# Fitting a minibinder to a Stormageddonvirus helix-turn-helix protein

A lone histidine supplies the only aromatic ring at this binding site, on a helix that also presents two aspartates, a leucine and an alanine. The target is a helix-turn-helix DNA binding domain protein from Stormageddonvirus, and the binder has 90 residues. Every structure and binding effect here is computed rather than measured.

Target sequence: MTTTTEPKKPPRFATGALVAHNLRRLRTETGMSQKDFSDLCHASGLAWSPARMSNAETNAVPVNAIHELVALRDLLSKLLDRHVSLDEFFEPVPDGEPDLA

Starting binder: MSPEERRERRRRQLLRNLRVASRAKREAYRRLEGAEALLQLIRDQIAEQGSNEELDELEREAEQDVAEKRSAYEAGMALVARIKEALRQV

Predicted complex (target, then binder):
Amino acid sequence: MTTTTEPKKPPRFATGALVAHNLRRLRTETGMSQKDFSDLCHASGLAWSPARMSNAETNAVPVNAIHELVALRDLLSKLLDRHVSLDEFFEPVPDGEPDLA
Amino acid sequence: MSPEERRERRRRQLLRNLRVASRAKREAYRRLEGAEALLQLIRDQIAEQGSNEELDELEREAEQDVAEKRSAYEAGMALVARIKEALRQV
Repeated sequence: MTTTTEPKKPPRFATGALVAHNLRRLRTETGMSQKDFSDLCHASGLAWSPARMSNAETNAVPVNAIHELVALRDLLSKLLDRHVSLDEFFEPVPDGEPDLA
Repeated sequence: MSPEERRERRRRQLLRNLRVASRAKREAYRRLEGAEALLQLIRDQIAEQGSNEELDELEREAEQDVAEKRSAYEAGMALVARIKEALRQV
């Protein structure tokens, strides 16, 4: 982020950080480790390695394809036995929680 | 919540995870079967008509697809095994 008097649009990491944080939160609710969840994704046709899962949850490689978000949402809904909307990936991060890095 | 209630919630979550993972593993196996069938069709055509550059490329692509589908199936098998082990420990 270069210094400007007024940002013209949100930084990429601010938006991706919300998705990364909420993906980690939802995965953690399932009780599955990153490896377990990546294996589920892989078996389900989303070829994510554990490294790709970790990079998504730290925002090092953001989730930037809608079909990936839809696939993740569908798996999470089944695992949590409730409807997970795509909006949950964009829930605000509560104050006091560390930024994903 | 009591310790017994926490254990029961954990067990129910693991059973849901097992159900979802088992279905994903079975579907991965079916995709592997399809990829193997396609590869065999390409190899049968090469055996019947001889190889050429297009058929060689299709074979390479199909071989890669089989490898990817096998890896997905193996991930599903490993996950199911780990969930079953976690259930034994509840």

Binder helix 1 meets target Thr30, Met32, Leu40, Ala43 and the stretch around Lys78. Binder helix 2 lies along target Asp36, Asp39 and His42. Both chains have a Leu79. Each trial is compared with the baseline, the best design so far.

## The surface around target Leu40 and Ala43

Problem 1. If the p.Leu79Ile variant were built, would it beat the baseline?

Solution. Probably not; it is predicted to fall far short. Binder Leu79 nestles against target Met32, Asp36, Asp39 and Leu40, whereas the variant has no reliable placement. Isoleucine is similarly hydrophobic but branches nearer the backbone, so shape probably matters.

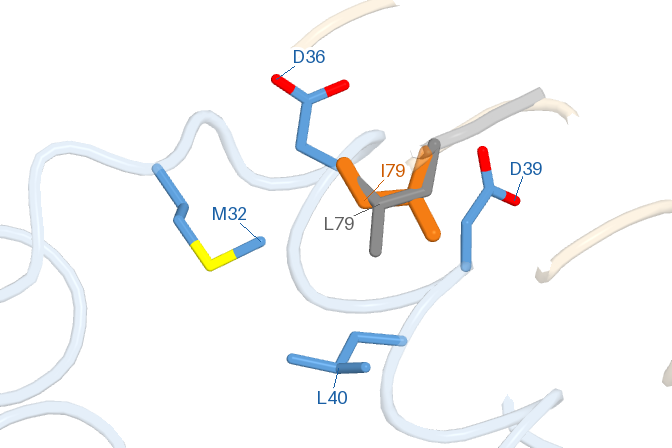
The p.Leu79Ile change, old side chain gray and new orange, with target Met32, Asp36, Asp39 and Leu40 in blue. Here and below, any dashes link polar atoms that lie close in one sampled model; the text goes by what most predictions agree on, which may be fewer bonds.

Problem 2. Are p.Ala24Leu, p.Ala72Gly and p.Ala75Gly together a help, a hindrance or neither?

Solution. A large predicted hindrance. Binder Ala24 touches target Ala43, and the other two alanines meet target His42; no convincing complex remains afterward. Leucine may crowd the interface while the glycines loosen helix 2, but these effects cannot be separated.

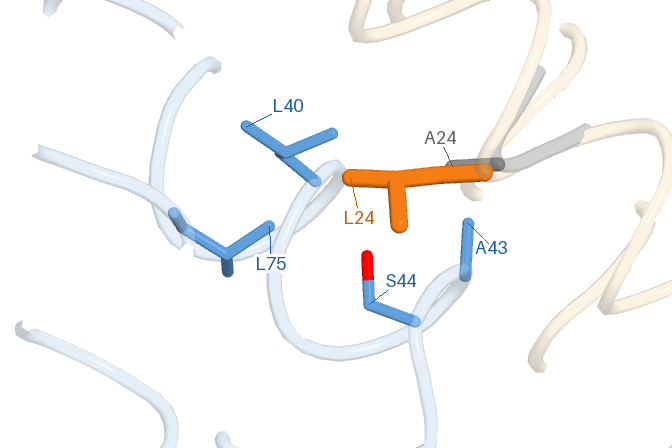
The p.Ala24Leu change, overlaid on the baseline pose beside target Leu40, Ala43, Ser44 and Leu75.

Problem 3. Should p.Val20Leu with p.Ala24Ile and p.Leu79Phe count as a gain of binding?

Solution. No, predicted binding falls. The original residues cover target Leu40, Ala43 and their neighbors, and the variant cannot be placed with confidence. All three side chains grow, perhaps overfilling the space.

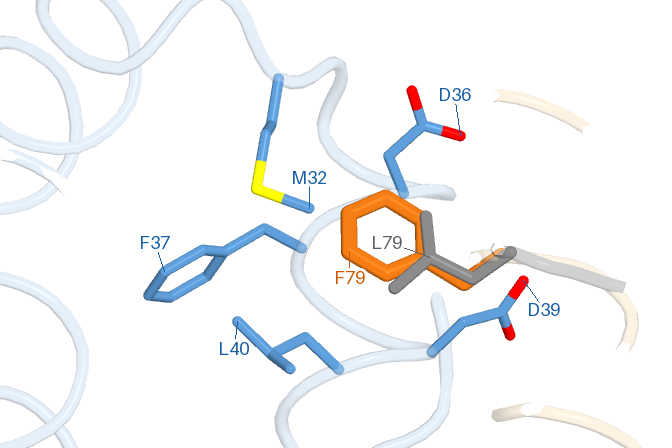
The p.Leu79Phe change, overlaid on the baseline pose beside target Met32, Asp36, Phe37, Asp39 and Leu40.

## Along the target helix bearing His42

Problem 4. Would p.Ala75Thr outperform the baseline?

Solution. Most likely, yes: predicted binding improves, and this becomes the baseline. Binder Thr75 keeps alanine's contacts with target Asp39 and His42 and adds a hydrogen bond to the histidine. A small side chain placing a hydroxyl beside a polar partner plausibly explains the gain.

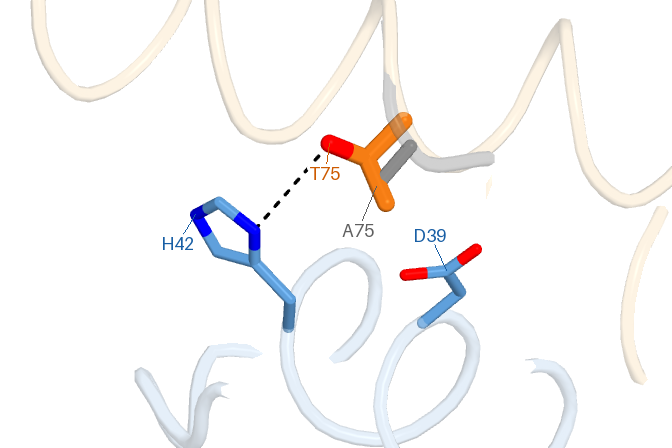
The p.Ala75Thr change beside target Asp39 and His42.

Problem 5. What is the verdict on p.Arg16Phe, p.Ala72Ser and p.Arg82Glu: help, hindrance or neither?

Solution. Neither, by prediction, so the baseline stays. Binder Arg16 had hydrogen-bonded to the backbone of target Leu79, Ala72 had touched target His42, and Arg82 had formed salt bridges with target Asp36 and Asp39. The variant sits differently, with none of the replacements in steady contact. The contacts do not explain the tie.

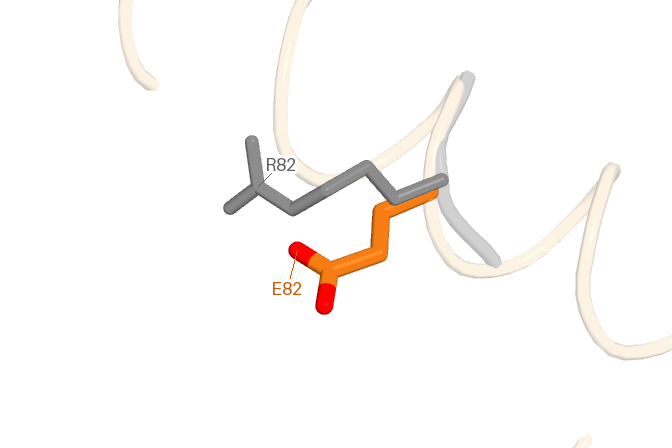
The p.Arg82Glu change with the binders superimposed and no target residue within drawing range.

Problem 6. Do p.Ala21Leu, p.Ala28Ser and p.Leu79Val make a gain-of-binding variant?

Solution. No, it loses computed binding. The two alanines only graze target Leu40 and Ala43, while binder Leu79 is well packed. The binder shifts, leaving all three new residues without lasting contacts. Valine may be too short to replace leucine, though the other changes could contribute.

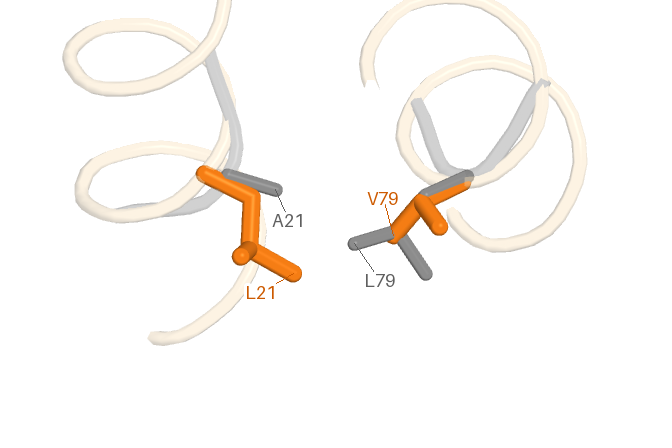
The p.Leu79Val and p.Ala21Leu changes with the binders superimposed and no target residue near enough to show.

## The patch by target Leu75 and Lys78

Problem 7. Would a binder carrying p.Val20Leu, p.Arg23Trp and p.Glu61Ser beat the baseline?

Solution. Most likely, by a wide predicted margin, and all three changes carry forward. Binder Leu20 retains valine's contacts with target Leu40, Lys78 and Leu79 and also reaches target Leu75. Binder Gln13 moves its hydrogen bonding from the backbone of target Leu79 to those of Glu29 and Thr30. Binder positions 23 and 61 have no stable contact before or after. Extra hydrophobic packing may help, but no change is isolated.

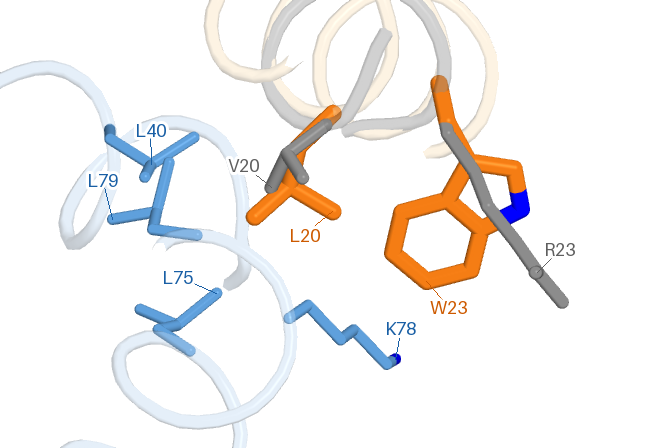
The p.Val20Leu and p.Arg23Trp changes with target Leu40, Leu75, Lys78 and Leu79.

## From target Met32 to Ala43

Problem 8. Does p.Ala72His help, hinder or do neither?

Solution. It hinders predicted binding. Binder His72 still touches target His42, but binder Thr75 loses its hydrogen bond to that residue. The larger side chain apparently disturbs its neighbor's interaction.

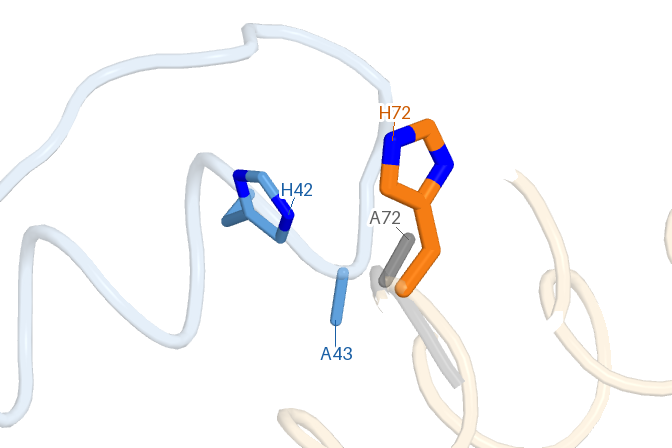
The p.Ala72His change beside target His42 and Ala43.

Problem 9. Is binding gained with p.Asn17Trp, p.Ala28Arg and p.Thr75Arg?

Solution. No, the predicted loss is large. Binder Asn17 had hydrogen-bonded to the backbone of target Thr30, and Thr75 to target His42, while Ala28 brushed target Ala43. No dependable pose emerges with the replacements, whose combined bulk may keep the chains apart.

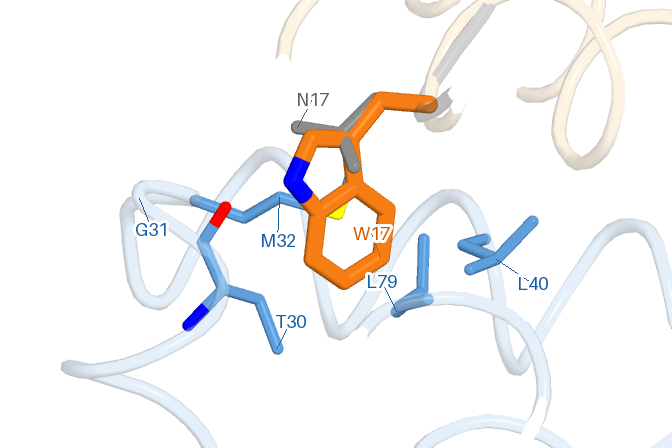
The p.Asn17Trp change, overlaid on the baseline pose beside target Thr30, Gly31, Met32, Leu40 and Leu79.

Problem 10. If built, would p.Ala24His surpass the baseline?

Solution. Probably not; modelled binding is far weaker. Binder Ala24 rests against target Ala43, and histidine alone is enough to leave the complex without a reliable arrangement. There seems to be little room beyond a methyl group, consistent with the earlier variants containing leucine or isoleucine here.

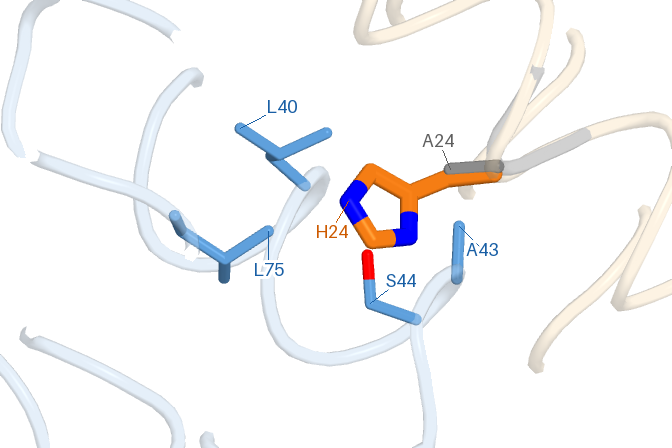
The p.Ala24His change, overlaid on the baseline pose beside target Leu40, Ala43, Ser44 and Leu75.

Problem 11. Are p.Leu20Asp, p.Ala24Glu and p.Leu79His helpful, harmful or neutral?

Solution. Very harmful to predicted binding. Three nonpolar residues that covered target Leu40 and its surroundings give way to polar ones, none holding a contact in the altered pose. Burying carboxylates against hydrophobic surface is costly, which probably contributes.

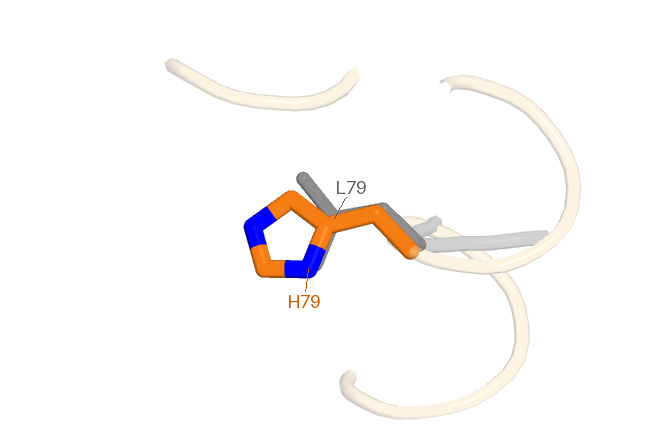
The p.Leu79His change with the binders superimposed and no target residue close enough to draw.

Problem 12. Should p.Ala28Phe, p.Arg31Lys and p.Ala72Val together be considered a gain of binding?

Solution. No, computed binding drops sharply. Binder Phe28 still only skims target Ala43, and Lys31 lacks arginine's hydrogen bond to that residue's backbone. Binder Val72 touches target His42 and Ala43, but Thr75 loses both its packing and its hydrogen bond with the histidine. This echoes p.Ala72His, although the blame may be shared.

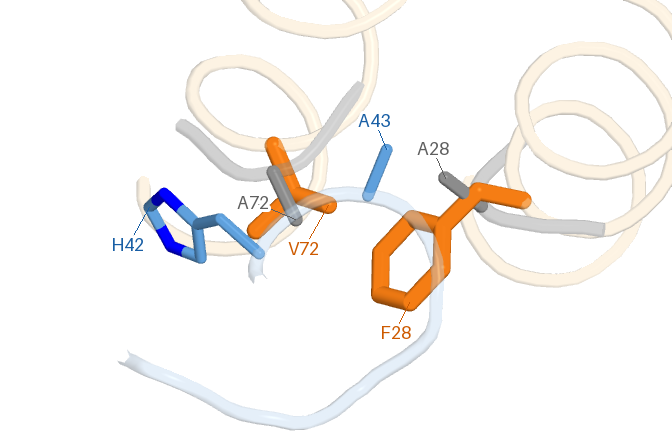
The p.Ala72Val and p.Ala28Phe changes with target His42 and Ala43.

Problem 13. Would p.Arg31Lys, p.Gly76Asn and p.Leu79Ser improve on the baseline?

Solution. Probably not; the variant is predicted to trail badly. The binder relocates, with Lys31 meeting target Pro92 instead of Ala43. Binder Gly76 had grazed target Ala43, but neither Asn76 nor Ser79 keeps a contact. Losing leucine's hydrophobic packing is one plausible cause.

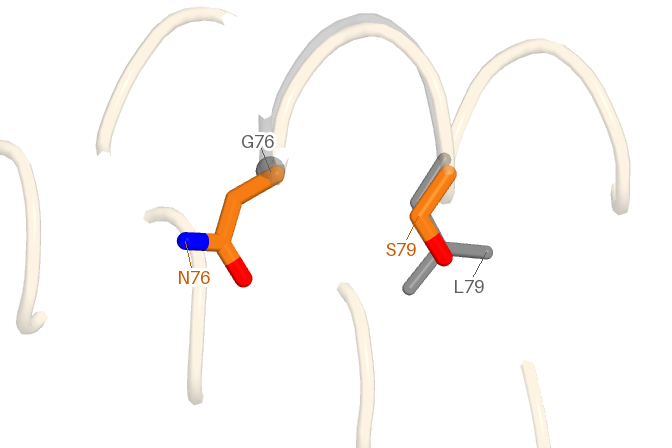
The p.Leu79Ser and p.Gly76Asn changes with the binders superimposed and no target residue within drawing range.

Problem 14. Is p.Leu79Met a help, a hindrance or neither?

Solution. A severe hindrance in the prediction. Leucine's fit against target Met32, Asp36, Asp39 and Leu40 gives way to an uncertain placement. Methionine is hydrophobic but unbranched and more flexible. As with isoleucine, similar size and chemistry appear insufficient without leucine's shape.

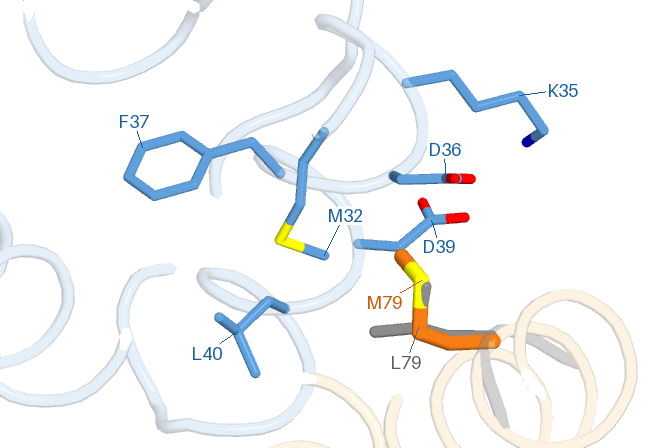
The p.Leu79Met change, overlaid on the baseline pose beside target residues including Met32, Asp36, Asp39 and Leu40.

## Between target Thr30 and Lys78

Problem 15. Do p.Glu4Ala, p.Asn17Gln and p.Leu20Val amount to a gain of binding?

Solution. Yes, predicted binding rises, and all three enter the baseline. Binder Gln17 keeps the hydrogen bond to target Thr30 and contact with Met32 but leaves target Leu79. Binder Val20 gives up target Leu75, and position 4 has no steady contact either way. Elsewhere, binder Trp23 now meets target Lys78, Ala24 reaches target Ser44, and Arg31 loses its hydrogen bond to target Ala43. A subtle resettling may underlie the gain.

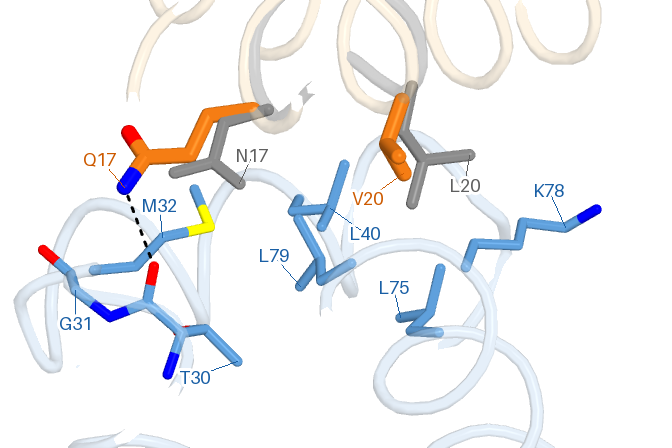
The p.Leu20Val and p.Asn17Gln changes with target residues including Thr30, Met32, Leu40, Leu75, Lys78 and Leu79.

Problem 16. Would the reversion p.Gln17Asn beat the baseline?

Solution. Probably not; they are predicted to be about even, so Gln17 stays. Both amides bond to the backbone of target Thr30 and touch Met32. Asparagine regains target Leu79, binder Gln13 bonds to that residue's backbone, and binder Arg16 meets target Asp81, all without clear benefit. The preceding gain therefore probably owes more to the other two changes.

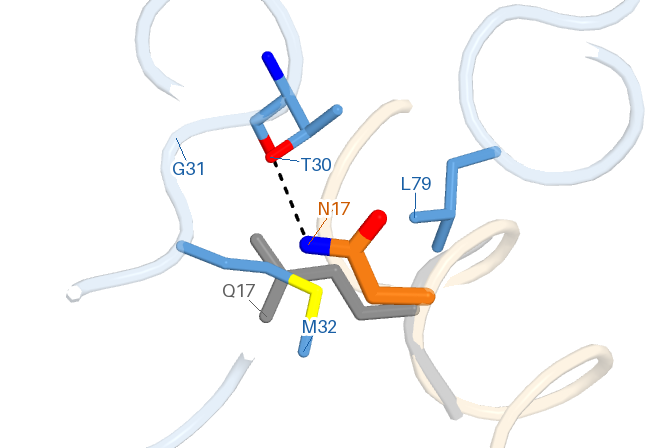
The p.Gln17Asn change beside target Thr30, Gly31, Met32 and Leu79.

Problem 17. What is the verdict on p.Val20Trp: help, hindrance or neither?

Solution. Neither, really: expected binding is similar, and valine stays. Tryptophan loses target Leu40, keeps Lys78 and Leu79, and adds a hydrogen bond to the backbone of target Lys78. The loss and gain may roughly cancel.

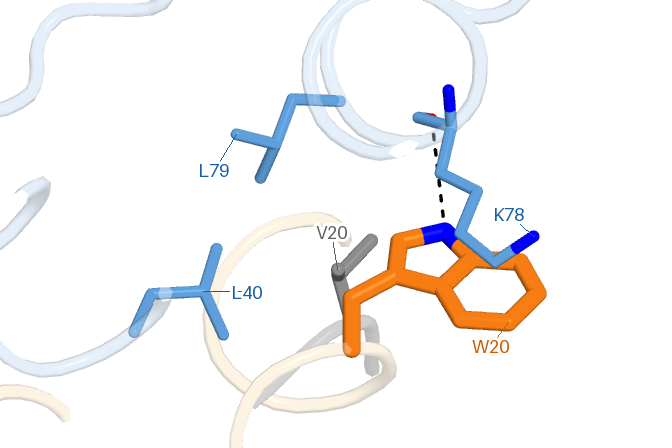
The p.Val20Trp change beside target Leu40, Lys78 and Leu79.

## The whole interface

The best design comes from trial 15 and is predicted to bind far better than the start, with a confidently modelled interface. It carries p.Glu4Ala, p.Asn17Gln, p.Arg23Trp, p.Glu61Ser and p.Ala75Thr, with position 20 back at valine.

Final binder: MSPAERRERRRRQLLRQLRVASWAKREAYRRLEGAEALLQLIRDQIAEQGSNEELDELERSAEQDVAEKRSAYETGMALVARIKEALRQV

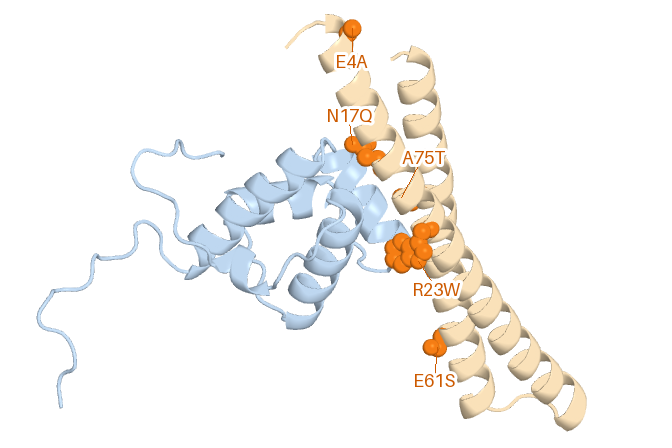
The final complex, target pale blue and binder pale orange, with side chains that differ from the start as orange spheres.

On binder helix 2, the predictions favor leucine at 79 against target Met32 and Leu40, where even isoleucine and methionine fare badly. They favor threonine at 75 to hydrogen-bond with target His42, and a small alanine at 72 beside it. Binder Arg82 pairs with target Asp36 and Asp39, though the trials do not establish that it is required.

On helix 1, they favor alanine at 24 against target Ala43 and Ser44, and either asparagine or glutamine at 17 for the backbone of target Thr30. Binder position 20 accepts hydrophobic side chains of several sizes. Binder Trp23 lies against target Lys78, while Gln13 and Arg31 bond to the target backbone at Thr30 and Ser44, respectively; their individual contributions are untested.

The predictions argue against replacing binder Leu79, adding bulk at binder positions 24 or 72, or making the nonpolar center of the interface polar.